Researcher: The target is a peptidase S26 domain-containing protein from Pentapetalae, possibly just one domain: MQVLGPSMLPTLNITGDVVLVEHLSHRIGKLGSGDLVLVRSPLDPNRTLTKRIVAMEGDRVTLSLDPTRSFSSRSLVVPKGHVWIQGDNLYVSRDSRHFGPLPYGLIEGKVFMRVWPPNSFGLLG

The starting antibody Fv has a heavy chain (HC) and a light chain (LC), each numbered sequentially: VH: EVQLQQSGADLVKPGASVKLSCTASGFTDNHPDIHWVKQRPEQGLEWIGRILIQYIVTKYDPKFQGKATITTDTSSNTAYLQLSSLTSEDTAVYYCASTKKMSQRYFAYWGQGTSVTVSS VL: DIQMTQSPASLSASVGETVTITCRASGNIDDDLAWYQQKQGKSPQLLVYSASNLADGVPSRFSGSGSGTQYSLKINSLQPEDFGSYYCQHNYGSTTTFGGGTKLEIK

This is the structural model for those sequences.
Amino acid sequence: MQVLGPSMLPTLNITGDVVLVEHLSHRIGKLGSGDLVLVRSPLDPNRTLTKRIVAMEGDRVTLSLDPTRSFSSRSLVVPKGHVWIQGDNLYVSRDSRHFGPLPYGLIEGKVFMRVWPPNSFGLLG
Amino acid sequence: EVQLQQSGADLVKPGASVKLSCTASGFTDNHPDIHWVKQRPEQGLEWIGRILIQYIVTKYDPKFQGKATITTDTSSNTAYLQLSSLTSEDTAVYYCASTKKMSQRYFAYWGQGTSVTVSS
Amino acid sequence: DIQMTQSPASLSASVGETVTITCRASGNIDDDLAWYQQKQGKSPQLLVYSASNLADGVPSRFSGSGSGTQYSLKINSLQPEDFGSYYCQHNYGSTTTFGGGTKLEIK
Repeated sequence: MQVLGPSMLPTLNITGDVVLVEHLSHRIGKLGSGDLVLVRSPLDPNRTLTKRIVAMEGDRVTLSLDPTRSFSSRSLVVPKGHVWIQGDNLYVSRDSRHFGPLPYGLIEGKVFMRVWPPNSFGLLG
Repeated sequence: EVQLQQSGADLVKPGASVKLSCTASGFTDNHPDIHWVKQRPEQGLEWIGRILIQYIVTKYDPKFQGKATITTDTSSNTAYLQLSSLTSEDTAVYYCASTKKMSQRYFAYWGQGTSVTVSS
Repeated sequence: DIQMTQSPASLSASVGETVTITCRASGNIDDDLAWYQQKQGKSPQLLVYSASNLADGVPSRFSGSGSGTQYSLKINSLQPEDFGSYYCQHNYGSTTTFGGGTKLEIK
């Protein structure tokens, strides 16, 4: 599978990365914080996204209301049956910061290895 | 090289609070996940909780809910552990620990430990 | 949550002996298990990750094995520097669990 876009920088290049996706871990509940996942976009059902799970159900996520102010924040607990996903690029990613917690049912697989380009071959995550 | 540097030892009175720090350096390509681990004298390791500094995501062992508060200063890659309403049961060495990468499930890096003594 | 049961709690052995420490999980952990060594007055240090992989710089006399719910750390031909405490560890989702520890003392 080819991965496109800046949202996983620097982990994945904007173009040229080919990755392996396995479809077992999300079905048997073996996903955790730090895992790279392929998800169906809740905003555009014709799109898939590659994002990182950063919080599981029951985790507390703290959101900065103004990233330039250290005390301007709020928090939420990830609801049951959901995960919190984010791109590795802090500035250019449409993820749970925009659409909230993601239902498990929209997770389509776990991205676990980069197989192209050869100089970047290896396990991901 | 990767290092986790912890704040110095503390002697505190029962009922007070203490705030410990753990500063990560050498993480050039990722942001550290900082875990806090308690070890009472001659006892084992107890996981308190962790923070994903980049995302400000926390999780606590239920045993430490209400006792421990983990916060961060993301600009300095520093995690803090605040312990409230201290009792003699809180006398321990507190370690911070981190994985090499966020998705890894084992602690490659450990701080030197901070001794907290709660004197009655 | 997964419970980790480590045995024995303490163990006496002589230099040159071979010892085995075990760790049992309350459910299948799919080799997501690490072993740590802690020498007296020092921080823990990673020995084995993913059940059987030696961390960098760890002598080959250490080996990890196991699968499913049962895991072991074997130390062949004990050296004086091997005495101390050993802990298994599992990380599940966003939580971490340690075994109760094994204190390895010189006989």

Modeller: Nothing here is measured; every structure and effect on binding is a model's prediction.

Researcher: HC R50, in CDR-H2, hydrogen-bonds to target S33 and forms a salt bridge with target D59. Does HC R50S strengthen the binder's hold?

Modeller: No, predicted binding stays roughly where it was, and the swap is not kept. Serine makes no lasting contact, but HC M102 and S103 gain backbone hydrogen bonds with target G125, which may compensate.

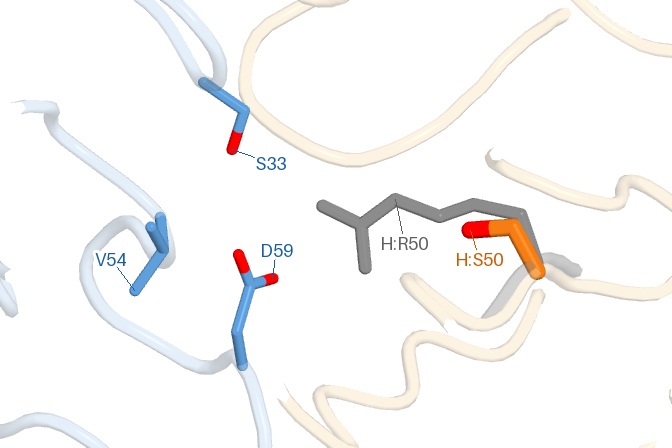
HC R50S near target S33, V54 and D59, with the old side chain gray, the new one orange and target residues blue. The close-ups each come from a single predicted structure, whose polar contacts are dashed; the text follows the consensus of the predictions, so the two can differ.

Researcher: LC S94, in CDR-L3, hydrogen-bonds to target D59. Does the LC S94I mutant lose affinity?

Modeller: Yes, predicted affinity falls below that of the start. Isoleucine only grazes target E57. A nonpolar side chain that cannot donate a hydrogen bond probably suits this acidic patch poorly.

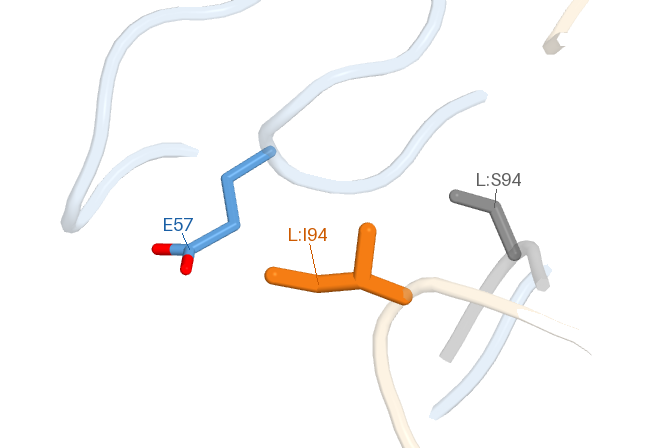
LC S94I beside target E57, with the old binder laid onto the new pose.

Researcher: In CDR-H2, HC V57 rests against target A55, D59 and V61, HC T58 pairs backbones with target R60, and HC K59 touches target D59. LC N28, in CDR-L1, has a backbone hydrogen bond with target K30. Does HC V57E/T58W/K59Y with LC N28E leave binding intact?

Modeller: No, predicted binding is far worse than at the start. The mutant cannot be placed reliably, so its contacts are unknown. Putting glutamate in a partly nonpolar spot beside acidic target D59 is a plausible cause, but no swap is isolated.

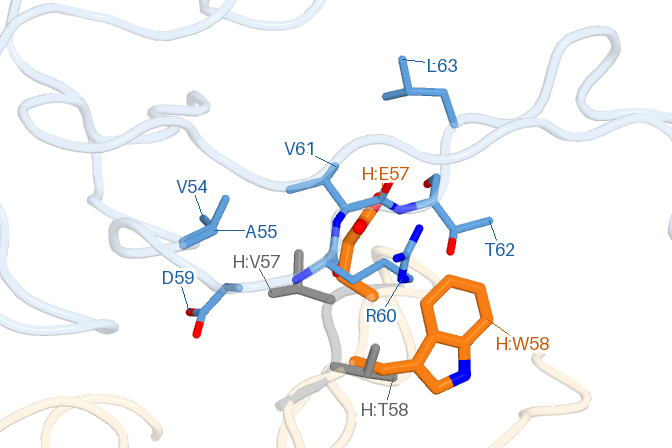
HC V57E/T58W laid onto the earlier design's pose, near target V54, A55 and D59 through L63.

Researcher: LC D30, in CDR-L1, forms a salt bridge with target K30. Consider LC D30Y. Does it raise, lower or preserve binding?

Modeller: It raises predicted binding, making this the best design so far. Tyrosine lies against target K30 and has a backbone hydrogen bond with it. LC D32 takes over the salt bridge, and LC Y92 bonds to the backbone of target I28. The gain may come from covering the lysine's hydrocarbon stem while still pairing its charge.

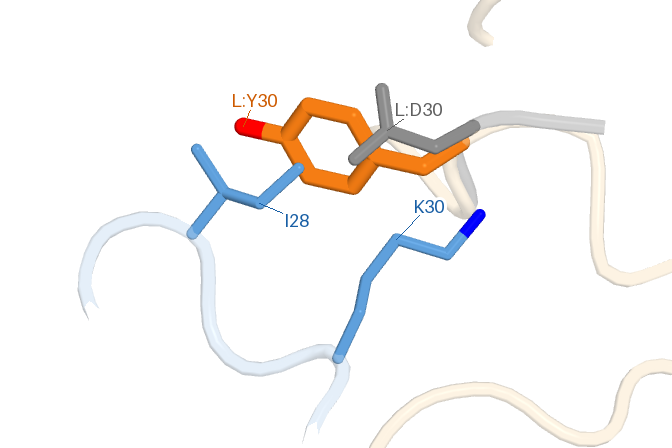
LC D30Y near target I28 and K30, with the old binder laid onto the new pose.

Researcher: With that tyrosine in place, LC S94 only brushes target E57. Any binding benefit from LC S94N?

Modeller: Yes, a predicted benefit, and it is carried forward with LC D30Y. Asparagine touches target M56 and hydrogen-bonds to target D59 and the backbone of target E57. It probably offers more reach than serine, along with the polar group that isoleucine lacks.

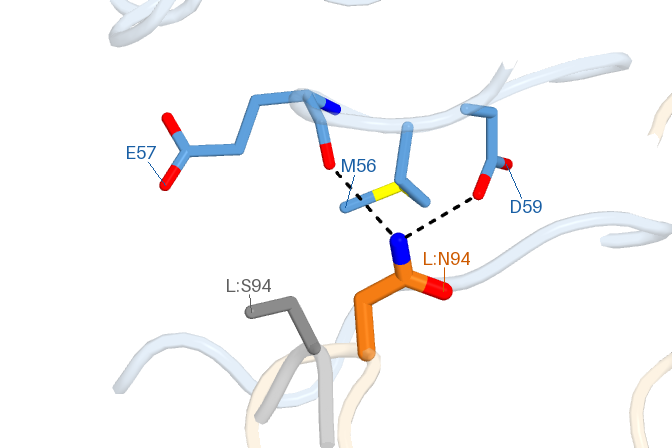
LC S94N with target M56, E57 and D59.

Researcher: HC H31, in CDR-H1, has no stable contact with the target. Does HC H31R strengthen binding?

Modeller: No, modelled binding is about level with the best design so far, so histidine stays. Arginine finds no lasting partner either, which likely explains the lack of effect.

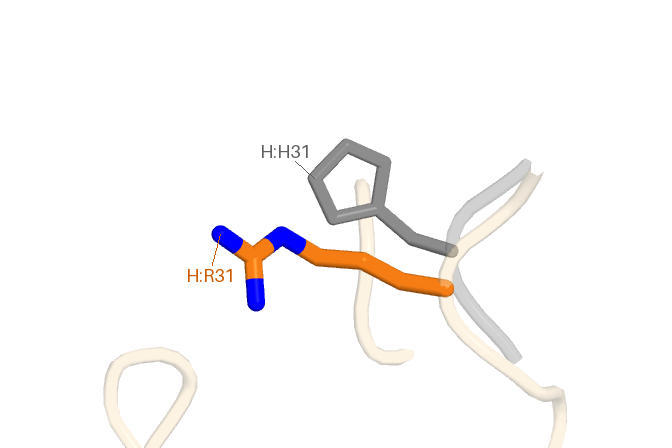
HC H31R, with no target residue close enough to draw.

Researcher: LC Y30 now lies against target I28 and K30, with a backbone hydrogen bond to the latter. Does the reversion LC Y30D lose affinity?

Modeller: Yes, computed affinity drops, so tyrosine stays. Aspartate keeps the contacts with target K30 and adds a salt bridge, but no longer touches target I28, and LC Y92 loses contact with target G29. Aromatic packing seems worth more here than another charge.

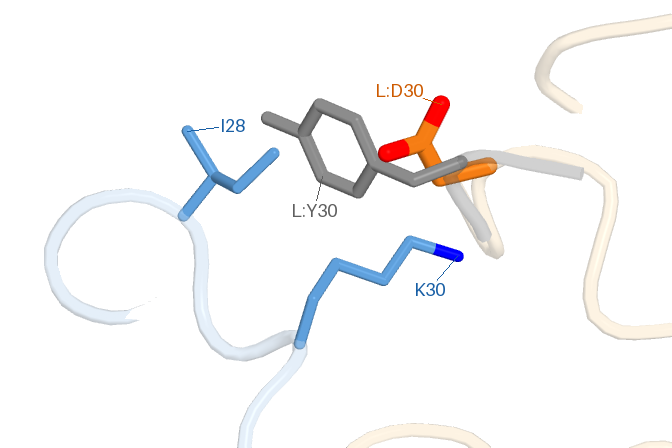
LC Y30D beside target I28 and K30.

Researcher: HC R50 still forms its salt bridge with target D59. Does HC R50T leave binding intact?

Modeller: Yes, essentially untouched in the prediction, and the swap is not adopted. Threonine loses the bridge, while HC L52, Y55 and I56 gain contacts with target V54, Q86 and T62, respectively. As with serine, adjustments elsewhere may offset the loss.

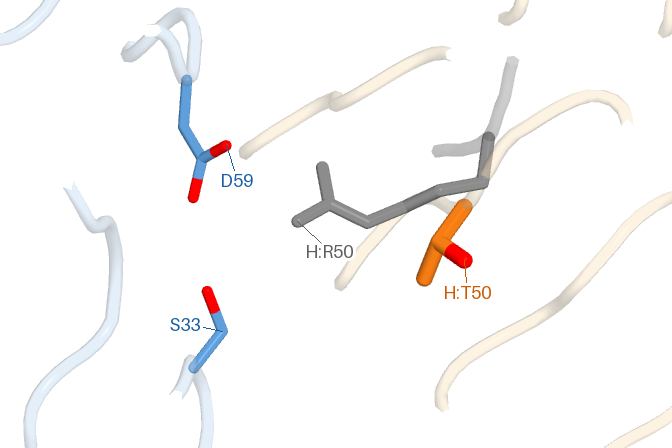
HC R50T near target S33 and D59.

Researcher: Consider HC R50G, replacing that same partner of target D59. Does it raise, lower or preserve binding?

Modeller: It lowers predicted binding, so arginine stays. Glycine makes no lasting contact and the other changes resemble those with threonine, so contacts do not explain the drop. Since serine and threonine are tolerated, glycine may make the base of CDR-H2 too flexible.

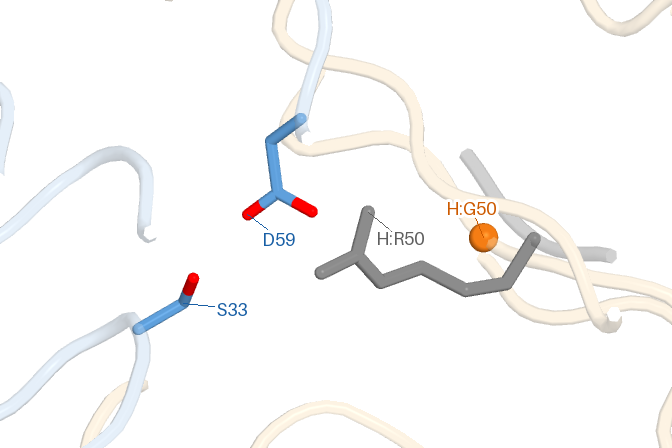
HC R50G near target S33 and D59.

Researcher: LC D32, in CDR-L1, holds the salt bridge with target K30. Any binding benefit from LC D32K?

Modeller: None. It is a large predicted liability and is dropped. The new lysine makes no stable contact. Reversing the charge removes the bridge and probably adds repulsion from target K30.

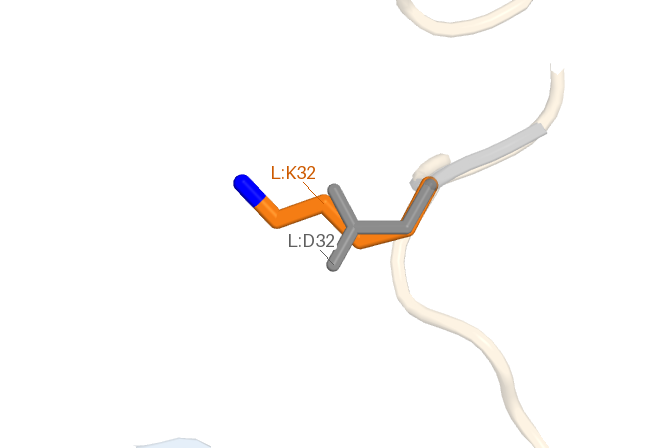
LC D32K, with the old binder laid onto the new pose and no target residue close enough to draw.

Researcher: HC H31 and P32 in CDR-H1, and HC Q104 and A108 in CDR-H3, all lack lasting target contacts. Does HC H31R/P32I/Q104D/A108D strengthen the binder's hold?

Modeller: Yes, it strengthens predicted binding, and all four swaps join the best design so far. HC R31 forms a salt bridge with target D88 and lies against target R52, despite their like charges. The other three still make no stable contact. HC H31R alone is neutral, so its companions may reshape the loops and bring it within reach, but no single swap can take the credit.

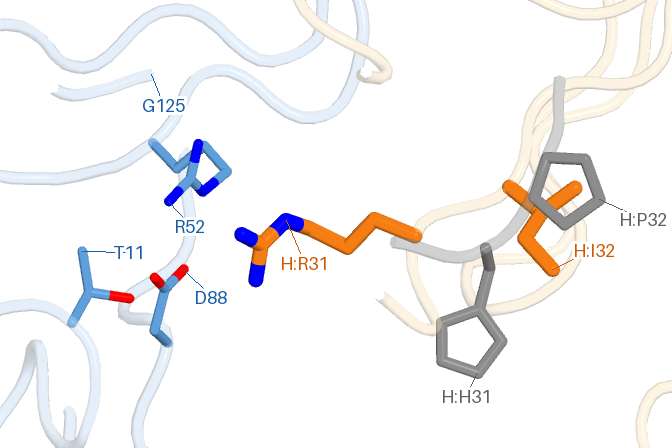
HC H31R/P32I with target T11, R52, D88 and G125.

Researcher: HC I56, in CDR-H2, touches target T62 and hydrogen-bonds with it through the backbone. Does the HC I56V mutant lose affinity?

Modeller: No, predicted affinity is preserved, though isoleucine is retained. Valine makes the same contacts, probably because the hydrogen bonding uses the main chain and either branched side chain can supply the packing.

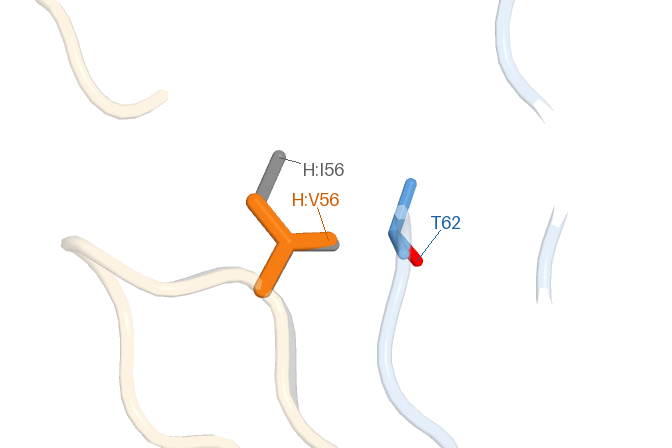
HC I56V beside target T62.

Researcher: HC Y55 touches target V54, and HC T58 pairs backbones with target R60. LC Y30 covers target I28 and K30, while LC D32 pairs with that lysine's charge. Does HC Y55F/T58R with LC Y30R/D32S leave binding intact?

Modeller: No, it impairs modelled binding, and none of it is kept. HC F55 packs more broadly, against target R52, V54, Q86 and L90, and LC R30 keeps the tyrosine's contacts. But HC R58 loses the backbone pairing, and LC S32 only skims target K30. Those losses may outweigh the added packing, though the swaps cannot be judged separately.

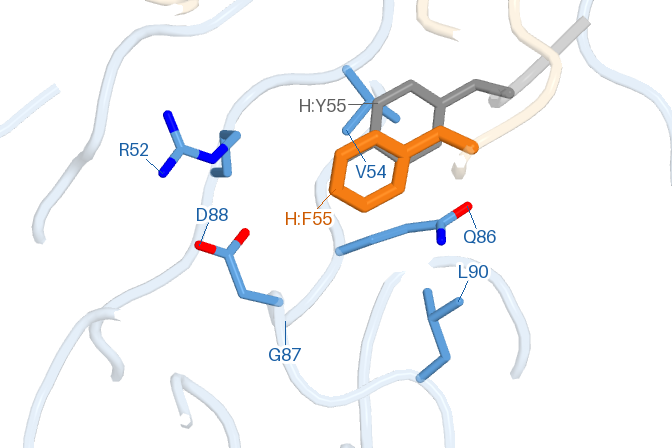
HC Y55F among target R52, V54, Q86, G87, D88 and L90.

Researcher: HC R105, in CDR-H3, rests on target G32 and forms a salt bridge with target D35. Consider HC R105Y. Does it raise, lower or preserve binding?

Modeller: It lowers expected binding, so arginine stays. Tyrosine finds no stable partner, HC M102 and S103 lose contact with target G34, and HC R31 loses its bridge to target D88. The charge pair with target D35 may help seat the whole loop.

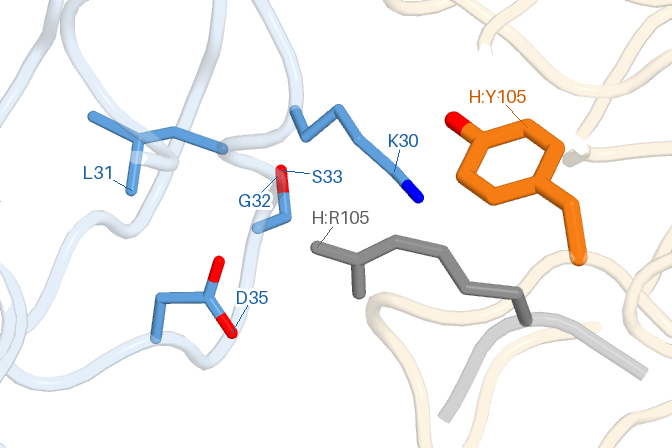
HC R105Y near target K30, L31, G32, S33 and D35.

Researcher: Returning to LC D32 and its salt bridge with target K30, is there any binding benefit from LC D32F?

Modeller: None. It is a predicted liability and is left out. Phenylalanine touches target K30 but cannot pair with its charge, and LC Y30 loses its hold on that lysine. Together with LC D32K, this suggests that the position needs a negative charge.

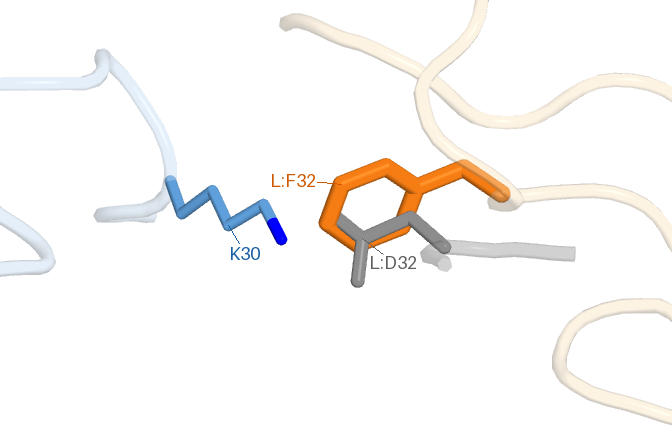
LC D32F beside target K30.

Researcher: Which design is best overall?

Modeller: The one carrying HC H31R/P32I/Q104D/A108D and LC D30Y/S94N. It is predicted to bind far better than the start, with a confidently modelled interface. Its sequence is: VH: EVQLQQSGADLVKPGASVKLSCTASGFTDNRIDIHWVKQRPEQGLEWIGRILIQYIVTKYDPKFQGKATITTDTSSNTAYLQLSSLTSEDTAVYYCASTKKMSDRYFDYWGQGTSVTVSS VL: DIQMTQSPASLSASVGETVTITCRASGNIYDDLAWYQQKQGKSPQLLVYSASNLADGVPSRFSGSGSGTQYSLKINSLQPEDFGSYYCQHNYGNTTTFGGGTKLEIK

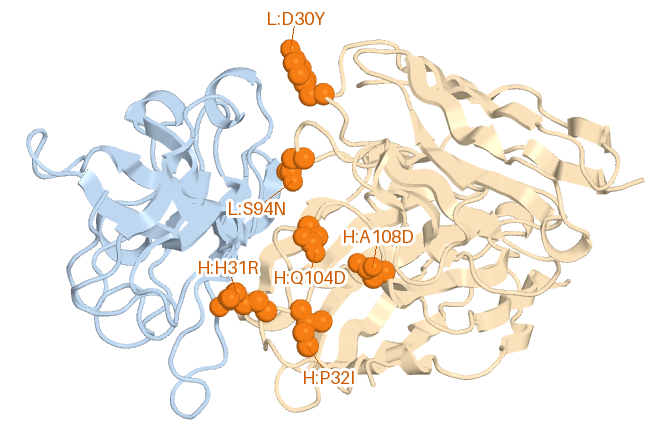
The whole final complex, with the target pale blue, the binder pale orange and side chains that differ from the start as orange spheres.

Researcher: What does this target want from a binder?

Modeller: Around target I28 to K30, the predictions favor aromatic packing from LC Y30 and Y92, with an acid at LC 32 for the lysine's charge. By target M56, E57 and D59, they favor a hydrogen-bonding amide at LC 94.

On the heavy chain, they favor arginine at HC 105 for target D35, and arginine at HC 31 for target D88 when it comes with its companion swaps. The favored design also pairs the backbone of HC I56 and T58 with the target strand at T62 and R60, with small, nonpolar HC V57 packed between them. HC 56 tolerates valine, and HC 50 tolerates serine or threonine.

The predictions argue against lysine or phenylalanine at LC 32, aspartate at LC 30, isoleucine at LC 94, glycine at HC 50 and tyrosine at HC 105. Bulky or charged swaps at HC 57 and 58 also look risky, though that evidence comes only from combined mutants.